The target was a calcineurin-like phosphoesterase domain-containing protein from Amylibacter.

Target sequence: MSQHEFNFSGEKLVANHSGSLWWPNEKLLCVSNIHLAKSAQHSKAYKNMLPPFHTQESLARLGDDIKRLNPEIVVCLGNSFDELKSLDSLHSVDHKRLSALTAGRRWVWIDGDSNAGPVDLGGSHKNVFHHKDICFRNQATQTGVREISGYYNPSKIVNANGKTTNHRCFMVDDNRIIMPAFSQGDEPSHANNTTLDLLMHDSAIAITLGQKIKSVLLK

Starting minibinder sequence: MSELDKFLSEVREIIERLVGSADGEEFDDAGLIFALEWWIKRVDEETRKKLEKLLEEAEKVKSKEEALEVLDKALEVVKEFLEKNYQ

Predicted starting complex, target first:
Amino acid sequence: MSQHEFNFSGEKLVANHSGSLWWPNEKLLCVSNIHLAKSAQHSKAYKNMLPPFHTQESLARLGDDIKRLNPEIVVCLGNSFDELKSLDSLHSVDHKRLSALTAGRRWVWIDGDSNAGPVDLGGSHKNVFHHKDICFRNQATQTGVREISGYYNPSKIVNANGKTTNHRCFMVDDNRIIMPAFSQGDEPSHANNTTLDLLMHDSAIAITLGQKIKSVLLK
Amino acid sequence: MSELDKFLSEVREIIERLVGSADGEEFDDAGLIFALEWWIKRVDEETRKKLEKLLEEAEKVKSKEEALEVLDKALEVVKEFLEKNYQ
Repeated sequence: MSQHEFNFSGEKLVANHSGSLWWPNEKLLCVSNIHLAKSAQHSKAYKNMLPPFHTQESLARLGDDIKRLNPEIVVCLGNSFDELKSLDSLHSVDHKRLSALTAGRRWVWIDGDSNAGPVDLGGSHKNVFHHKDICFRNQATQTGVREISGYYNPSKIVNANGKTTNHRCFMVDDNRIIMPAFSQGDEPSHANNTTLDLLMHDSAIAITLGQKIKSVLLK
Repeated sequence: MSELDKFLSEVREIIERLVGSADGEEFDDAGLIFALEWWIKRVDEETRKKLEKLLEEAEKVKSKEEALEVLDKALEVVKEFLEKNYQ
């Protein structure tokens, strides 16, 4: 199955294999680190003739979740755009696709470290979004409770069948959720970062996004 | 396989994935149209005219098979351009 239910602060949430987080009772879909308008990163000859398909692929994956779940609210936790500051910087096809996805929904863009979201994108731009006592922000705070954040792109090394693999994951404890990056590729992970060790309780779990979604102890 | 052939094969694979739905329920040639419009801005006038005709064809396709036929023609045009202008 491509999804995993769990409880967080009295709410039933669903971790999707795509890396998105679904809150069924509030029809809220949360994603982190989408990196729309990411430049192609090729060392091949002809790289200036390679169309930058990353945005197309990301919008298709996000569109699949939105079509399936039909959210009323979409929260993007940050790093939603890499190098572009406005909707006019997107290719017309990508602009049309994004507009179709946002139409009829409340869309919340949380400012991140790249902070590249265009001012005329539609929806609302916030530093922090509160919904039903849950706080959505780009980066976790030391004292946050009932907090959902992104930024770190956590991963967990899993040993199964004598094989070691590294998977993107949600990190979850009683106080917070730290989301994986939605963007696929060679995104940096901070899983062994001292800051993450200080943020997450010893009882924290990792919900890993391998071939199947699994829940394991983080520490 | 030459570097040019590897490049064209990579582009074809990406567009083919984007044209076909994950479940095969629909086709969507937005990736092909995006590539054509992107190339049109980056080629000479002779090549641009050829790609503009293919863009008109791409806007009229009704199936994945038709979209891939247009894609193959487009890749041949881009190949000819690159052979003349990139050594």

All structures and binding outcomes described here were computed, and none was measured.

For I14R, in the binder's first helix, predicted binding was higher. Ile14 had rested against the target's Phe53, and arginine kept that contact while forming a salt bridge to the target's Glu57, replacing one made by the binder's Arg17. Arginine probably suited the site because its hydrocarbon stem could cover the ring while its charged tip reached the acid. Contacts also shifted near the start of the helix, where Glu3 gained a salt bridge to the target's Lys44. This variant became the working design.

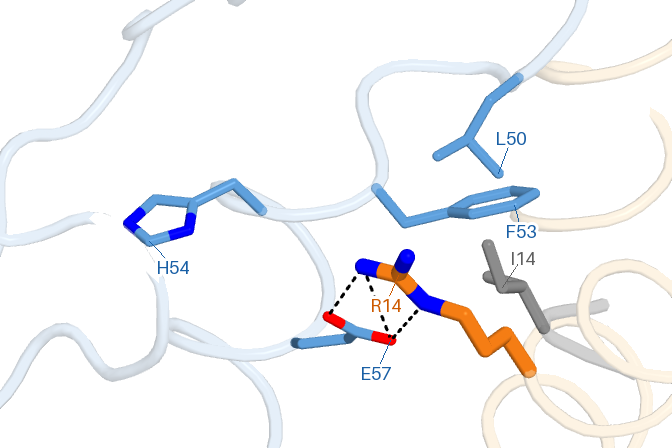
I14R beside the target's Phe53 and Glu57, with the old side chain in gray, the new one in orange and target residues in blue. Throughout, dashed lines are the polar contacts of just the one model drawn; some don't hold up in repeat predictions, and the text doesn't count them.

The loop substitution E25K was, in summary, a neutral change in the prediction. The binder's Glu25 had only grazed the target's Lys67, and lysine found no lasting partner. The charge reversal probably mattered little because the position lay at the fringe of the interface. The working design was unchanged.

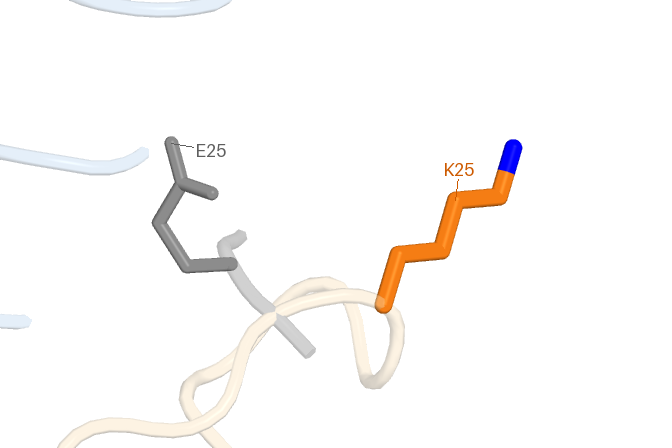
E25K, with the old binder laid onto the new pose and no target residue near enough to be drawn.

The short version for R14N was that binding was expected to worsen. Asparagine still touched the target's Phe53, but this short, uncharged side chain could not keep the salt bridge to Glu57. The binder's Glu3 also lost its links to the target's Lys44 and Tyr46. The result supported a role for arginine's reach and charge, and Arg14 stayed.

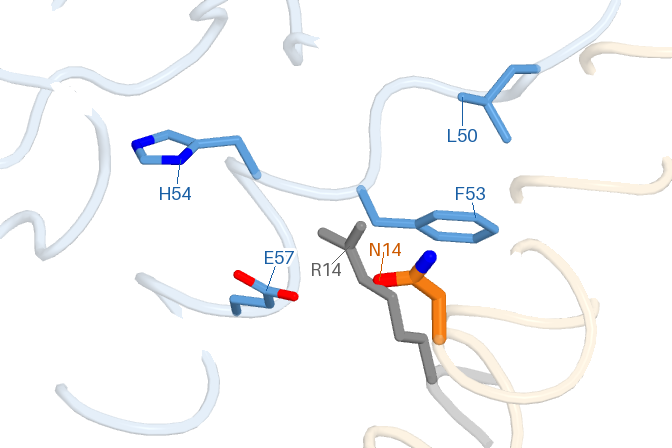
R14N near the target's Phe53 and Glu57.

A35E, in the binder's second helix, greatly weakened predicted affinity. Ala35 had sat against the target's Phe53, but with glutamate the complex could not be modelled reliably, so no new contacts could be assigned. A plausible explanation was that a larger, charged group had been forced into a tight, nonpolar space, where it would lose its water without gaining a partner. Alanine was retained.

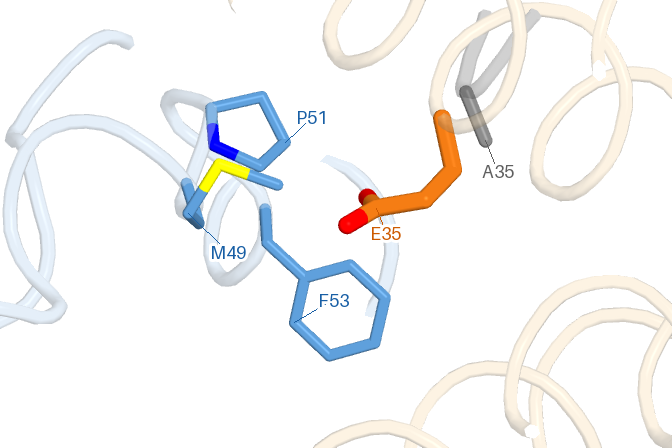
A35E near the target's Met49, Pro51 and Phe53.

For W38N, also in the second helix, modelled binding was lower. The binder's Trp38 had spread across the target's Asn48, Met49, Leu50, Pro51 and Pro52, whereas asparagine reached only Pro51. New polar contacts elsewhere, including a salt bridge from the binder's Asp23 to the target's Lys67, evidently did not make up for the broad indole surface. The working design kept tryptophan.

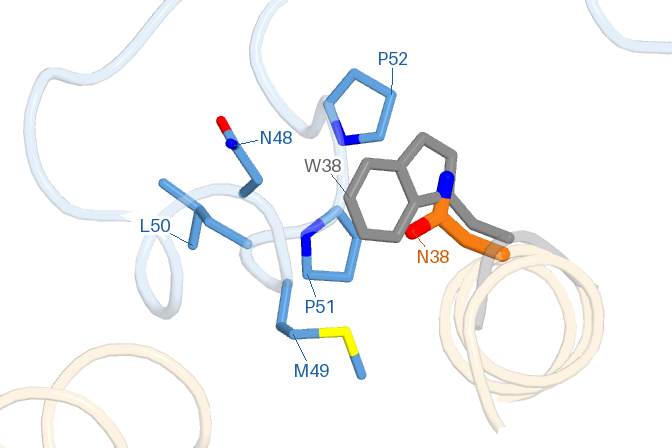
W38N against the target stretch from Asn48 to Pro52.

Taken together, F34V and L82I were a predicted improvement. In the second helix, Phe34 had contacted the target's Pro51, Pro52, Phe53, Gln56, His91 and Val93, and the smaller valine lay mainly against Gln56 and His91. In the fourth helix, Ile82 kept leucine's contact with the target's Tyr46 and added Met49. The binder's Gly31 backbone also gained a hydrogen bond to the target's Gln56.

Less bulk at position 34 may have let the helix settle differently, or isoleucine may have fitted its nonpolar neighbours better. Neither substitution was tested alone, and both entered the working design.

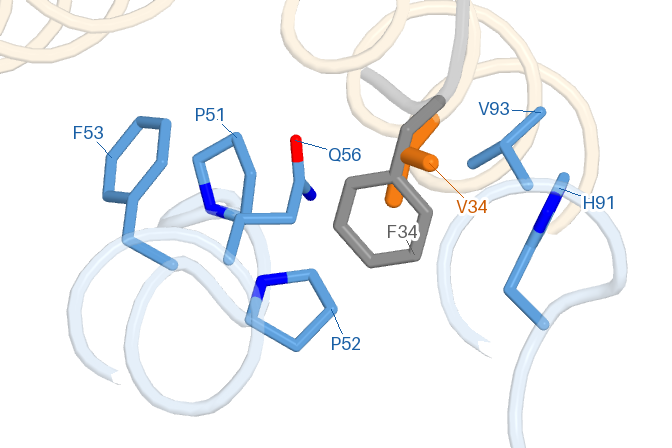
F34V amid the target's Pro51, Pro52, Phe53, Gln56, His91 and Val93.

Put briefly, R14I was expected to bind far worse. Restoring the original isoleucine preserved contact with the target's Phe53 but removed this position's salt bridge to Glu57, and the binder's Val11 lost touch with the target's Pro51. The binder's Arg17 resumed its pairing with Glu57, apparently an inadequate replacement. As with asparagine, touching the ring without reaching the acid seemed insufficient, and Arg14 remained.

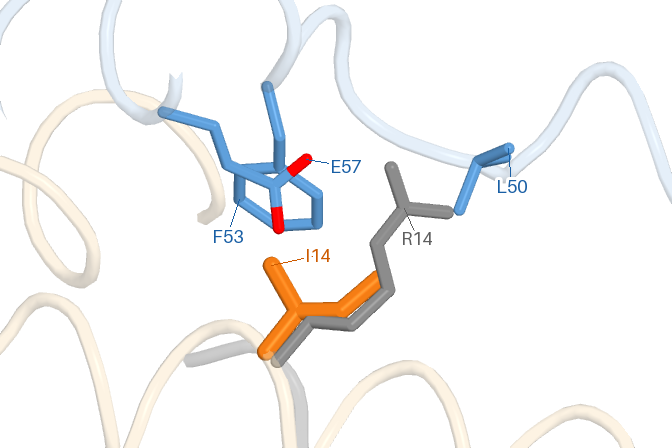
R14I near the target's Leu50, Phe53 and Glu57.

The pair V11I and D28N improved computed affinity. In the first helix, Val11 had met the target's Pro51 and Phe53, and the slightly longer isoleucine reached Leu50 as well. In the binder's loop, Asn28 gave up aspartate's salt bridge to the target's Arg97 and only brushed that residue, while the Gly31 hydrogen bond disappeared. Fuller nonpolar packing was a reasonable explanation, although the effects of the substitutions could not be separated. Both were carried forward.

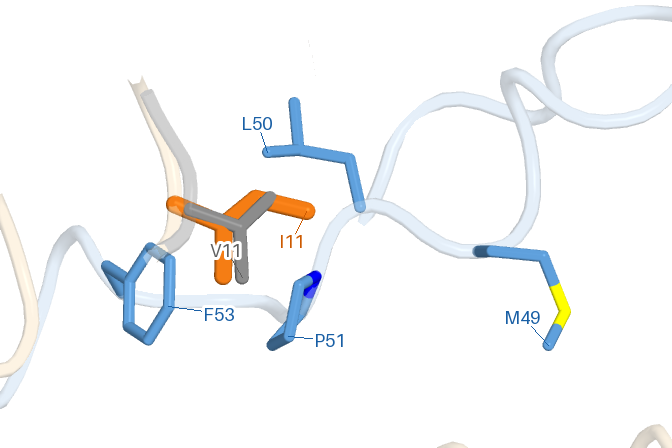
V11I against the target's Leu50, Pro51 and Phe53.

For L18F, in the first helix, predicted binding was much lower. The binder's Leu18 had fitted against the target's Phe53, Gln56 and Glu57. Phenylalanine kept Glu57 but lost the others and met Ala60 instead. Both side chains are hydrophobic, so the likelier difficulty was the shape of the larger, rigid ring. Leucine was kept.

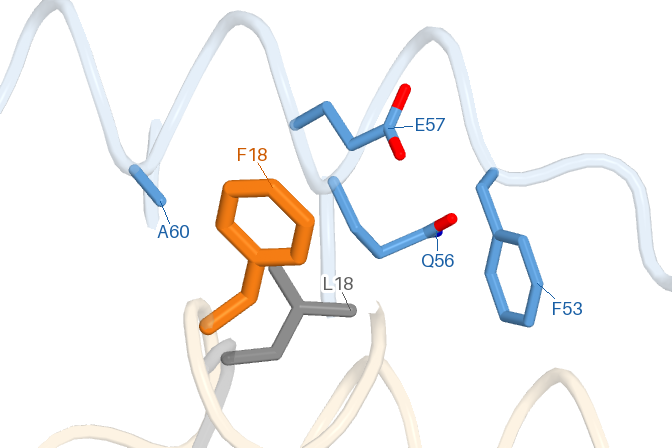
L18F among the target's Phe53, Gln56, Glu57 and Ala60.

I11Y amounted to a large setback in the prediction. Like isoleucine, tyrosine contacted the target's Leu50, Pro51 and Phe53, and it added a hydrogen bond to the Pro51 backbone. Around it, however, the binder's Phe7, Arg14 and Val34 lost contact with the target's Met49, Phe53 and Pro52, respectively. A site that accepted valine and isoleucine seemed too small for an aromatic ring without disturbing its neighbours. Ile11 stayed.

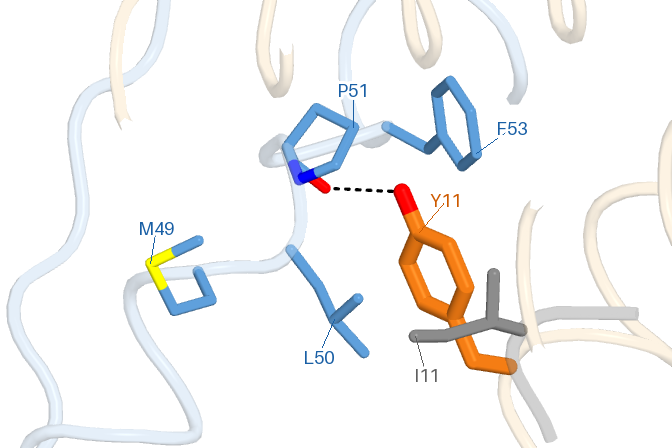
I11Y beside the target's Met49, Leu50, Pro51 and Phe53.

In short, E37R was predicted to bind worse. Glu37, in the binder's second helix, had both touched the target's His91 and formed a hydrogen bond with it. Arginine stayed in contact but lost the bond. A carboxylate can accept a hydrogen bond from histidine, whereas arginine's guanidinium is a donor, which may explain the preference. The variant was not adopted.

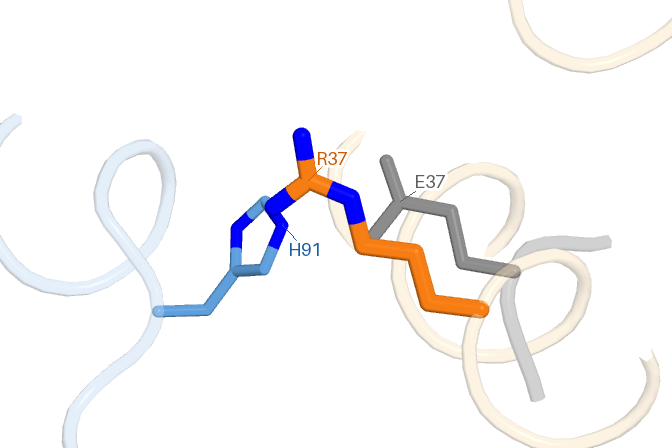
E37R next to the target's His91.

Combining F7K and S21Y, both in the first helix, sharply weakened modelled affinity. The binder's Phe7 had lain against the target's Tyr46, Lys47, Met49 and Leu50, of which lysine retained only Leu50. Ser21 had been in marginal contact with the target's Ala60 and Arg97, and tyrosine made no persistent contact. Exchanging a well-packed ring for a charged chain was the more obvious suspect, but a cost from Tyr21 could not be excluded. Neither substitution was kept.

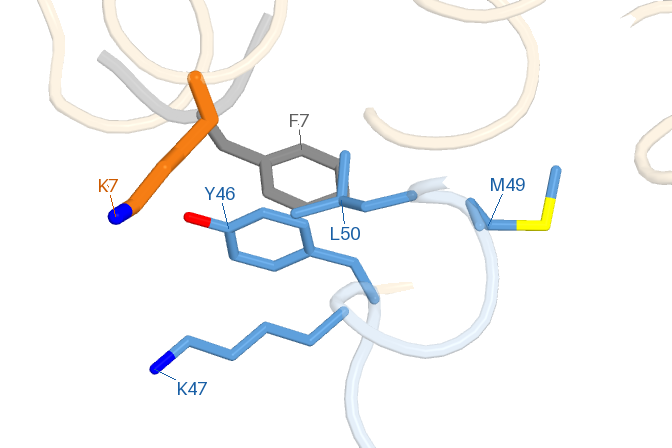
F7K near the target's Tyr46, Lys47, Met49 and Leu50.

For E37D, predicted binding held steady. The shorter aspartate preserved both the contact and the hydrogen bond with the target's His91. Set beside the arginine variant, this suggested that the carboxylate mattered more than the length of the chain carrying it. The working design kept Glu37.

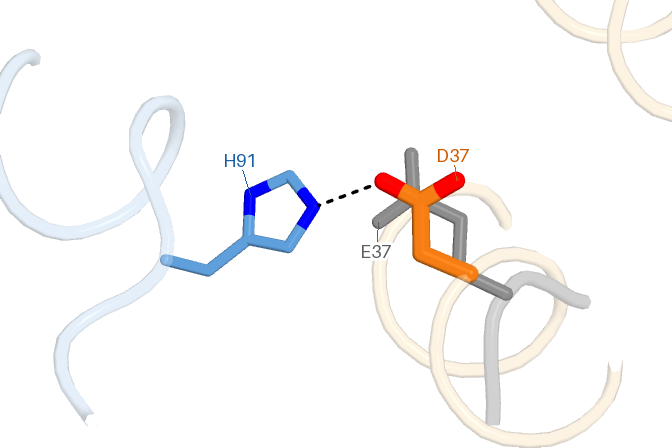
E37D next to the target's His91.

The verdict on I15V, in the first helix, was a computed improvement. Valine touched the target's Phe53 just as isoleucine had, and the binder's Ala35 regained a contact with the same ring that it had lost earlier. Removing a methylene group may have let the first and second helices close more snugly around Phe53, although the contacts at position 15 did not themselves explain the gain. Val15 joined the working design.

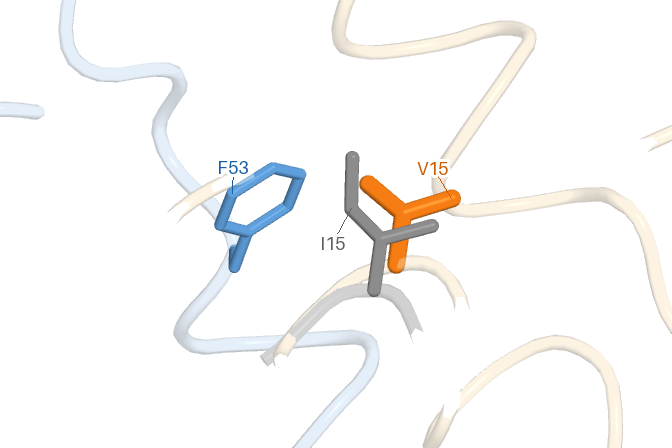
I15V against the target's Phe53.

The short account of E3Y with L18F was that binding was expected to be far worse. Near the binder's N-terminus, Tyr3 only skimmed the target's Tyr46, as glutamate had. This time Phe18 retained leucine's contacts with the target's Phe53, Gln56 and Glu57, but the binder's Ser21 lost its hydrogen bonding to the target's Arg97. Since L18F alone had fared badly before, the ring was the probable cause, perhaps fitting only at the expense of its own or neighbouring contacts. The effect of E3Y remained unknown, and both were discarded.

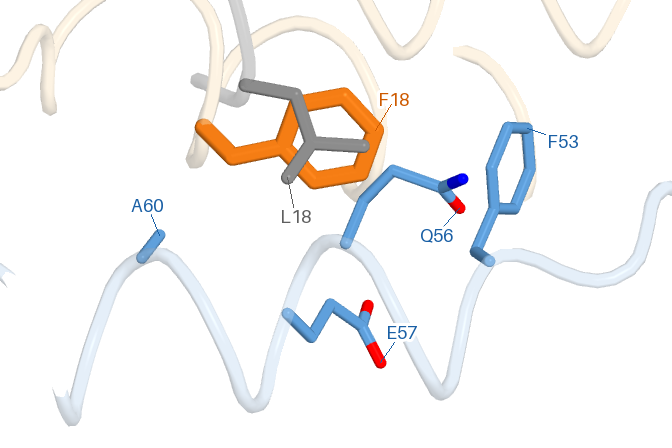
L18F, in the variant also carrying E3Y, among the target's Phe53, Gln56, Glu57 and Ala60.

The best design overall carried V11I, I14R, I15V, D28N, F34V and L82I. It was predicted to bind far better than the starting minibinder, and its interface was modelled with confidence.

Final sequence: MSELDKFLSEIRERVERLVGSADGEEFNDAGLIVALEWWIKRVDEETRKKLEKLLEEAEKVKSKEEALEVLDKALEVVKEFIEKNYQ

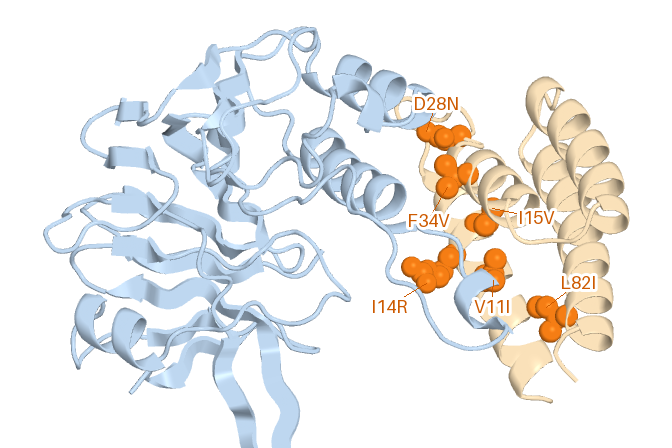
The whole final complex, with the target in pale blue, the binder in pale orange and side chains that differ from the start as orange spheres.

The predictions favored a binder that closely covered the target's largely nonpolar stretch from Tyr46 to Phe53. Broad aromatic side chains suited the Tyr46 to Pro52 portion, with Trp38 directly supported and Phe7 implicated by a paired substitution. The binder's Trp39, Phe81, Ile82 and Tyr86 also lined this region. Around the target's Phe53, compact aliphatic residues were preferred at binder positions 11, 15, 18 and 35, namely isoleucine, valine, leucine and alanine, although Ile11, like Val34 and Ile82, was only introduced as part of a pair.

Beside this core, the predictions favored arginine at binder position 14, spanning the target's Phe53 and Glu57, and either acidic residue at position 37, facing the target's His91. They argued against aromatic rings at positions 11 and 18, glutamate at 35, arginine at 37, a small polar residue at 38, and side chains at 14 that could not pair with Glu57.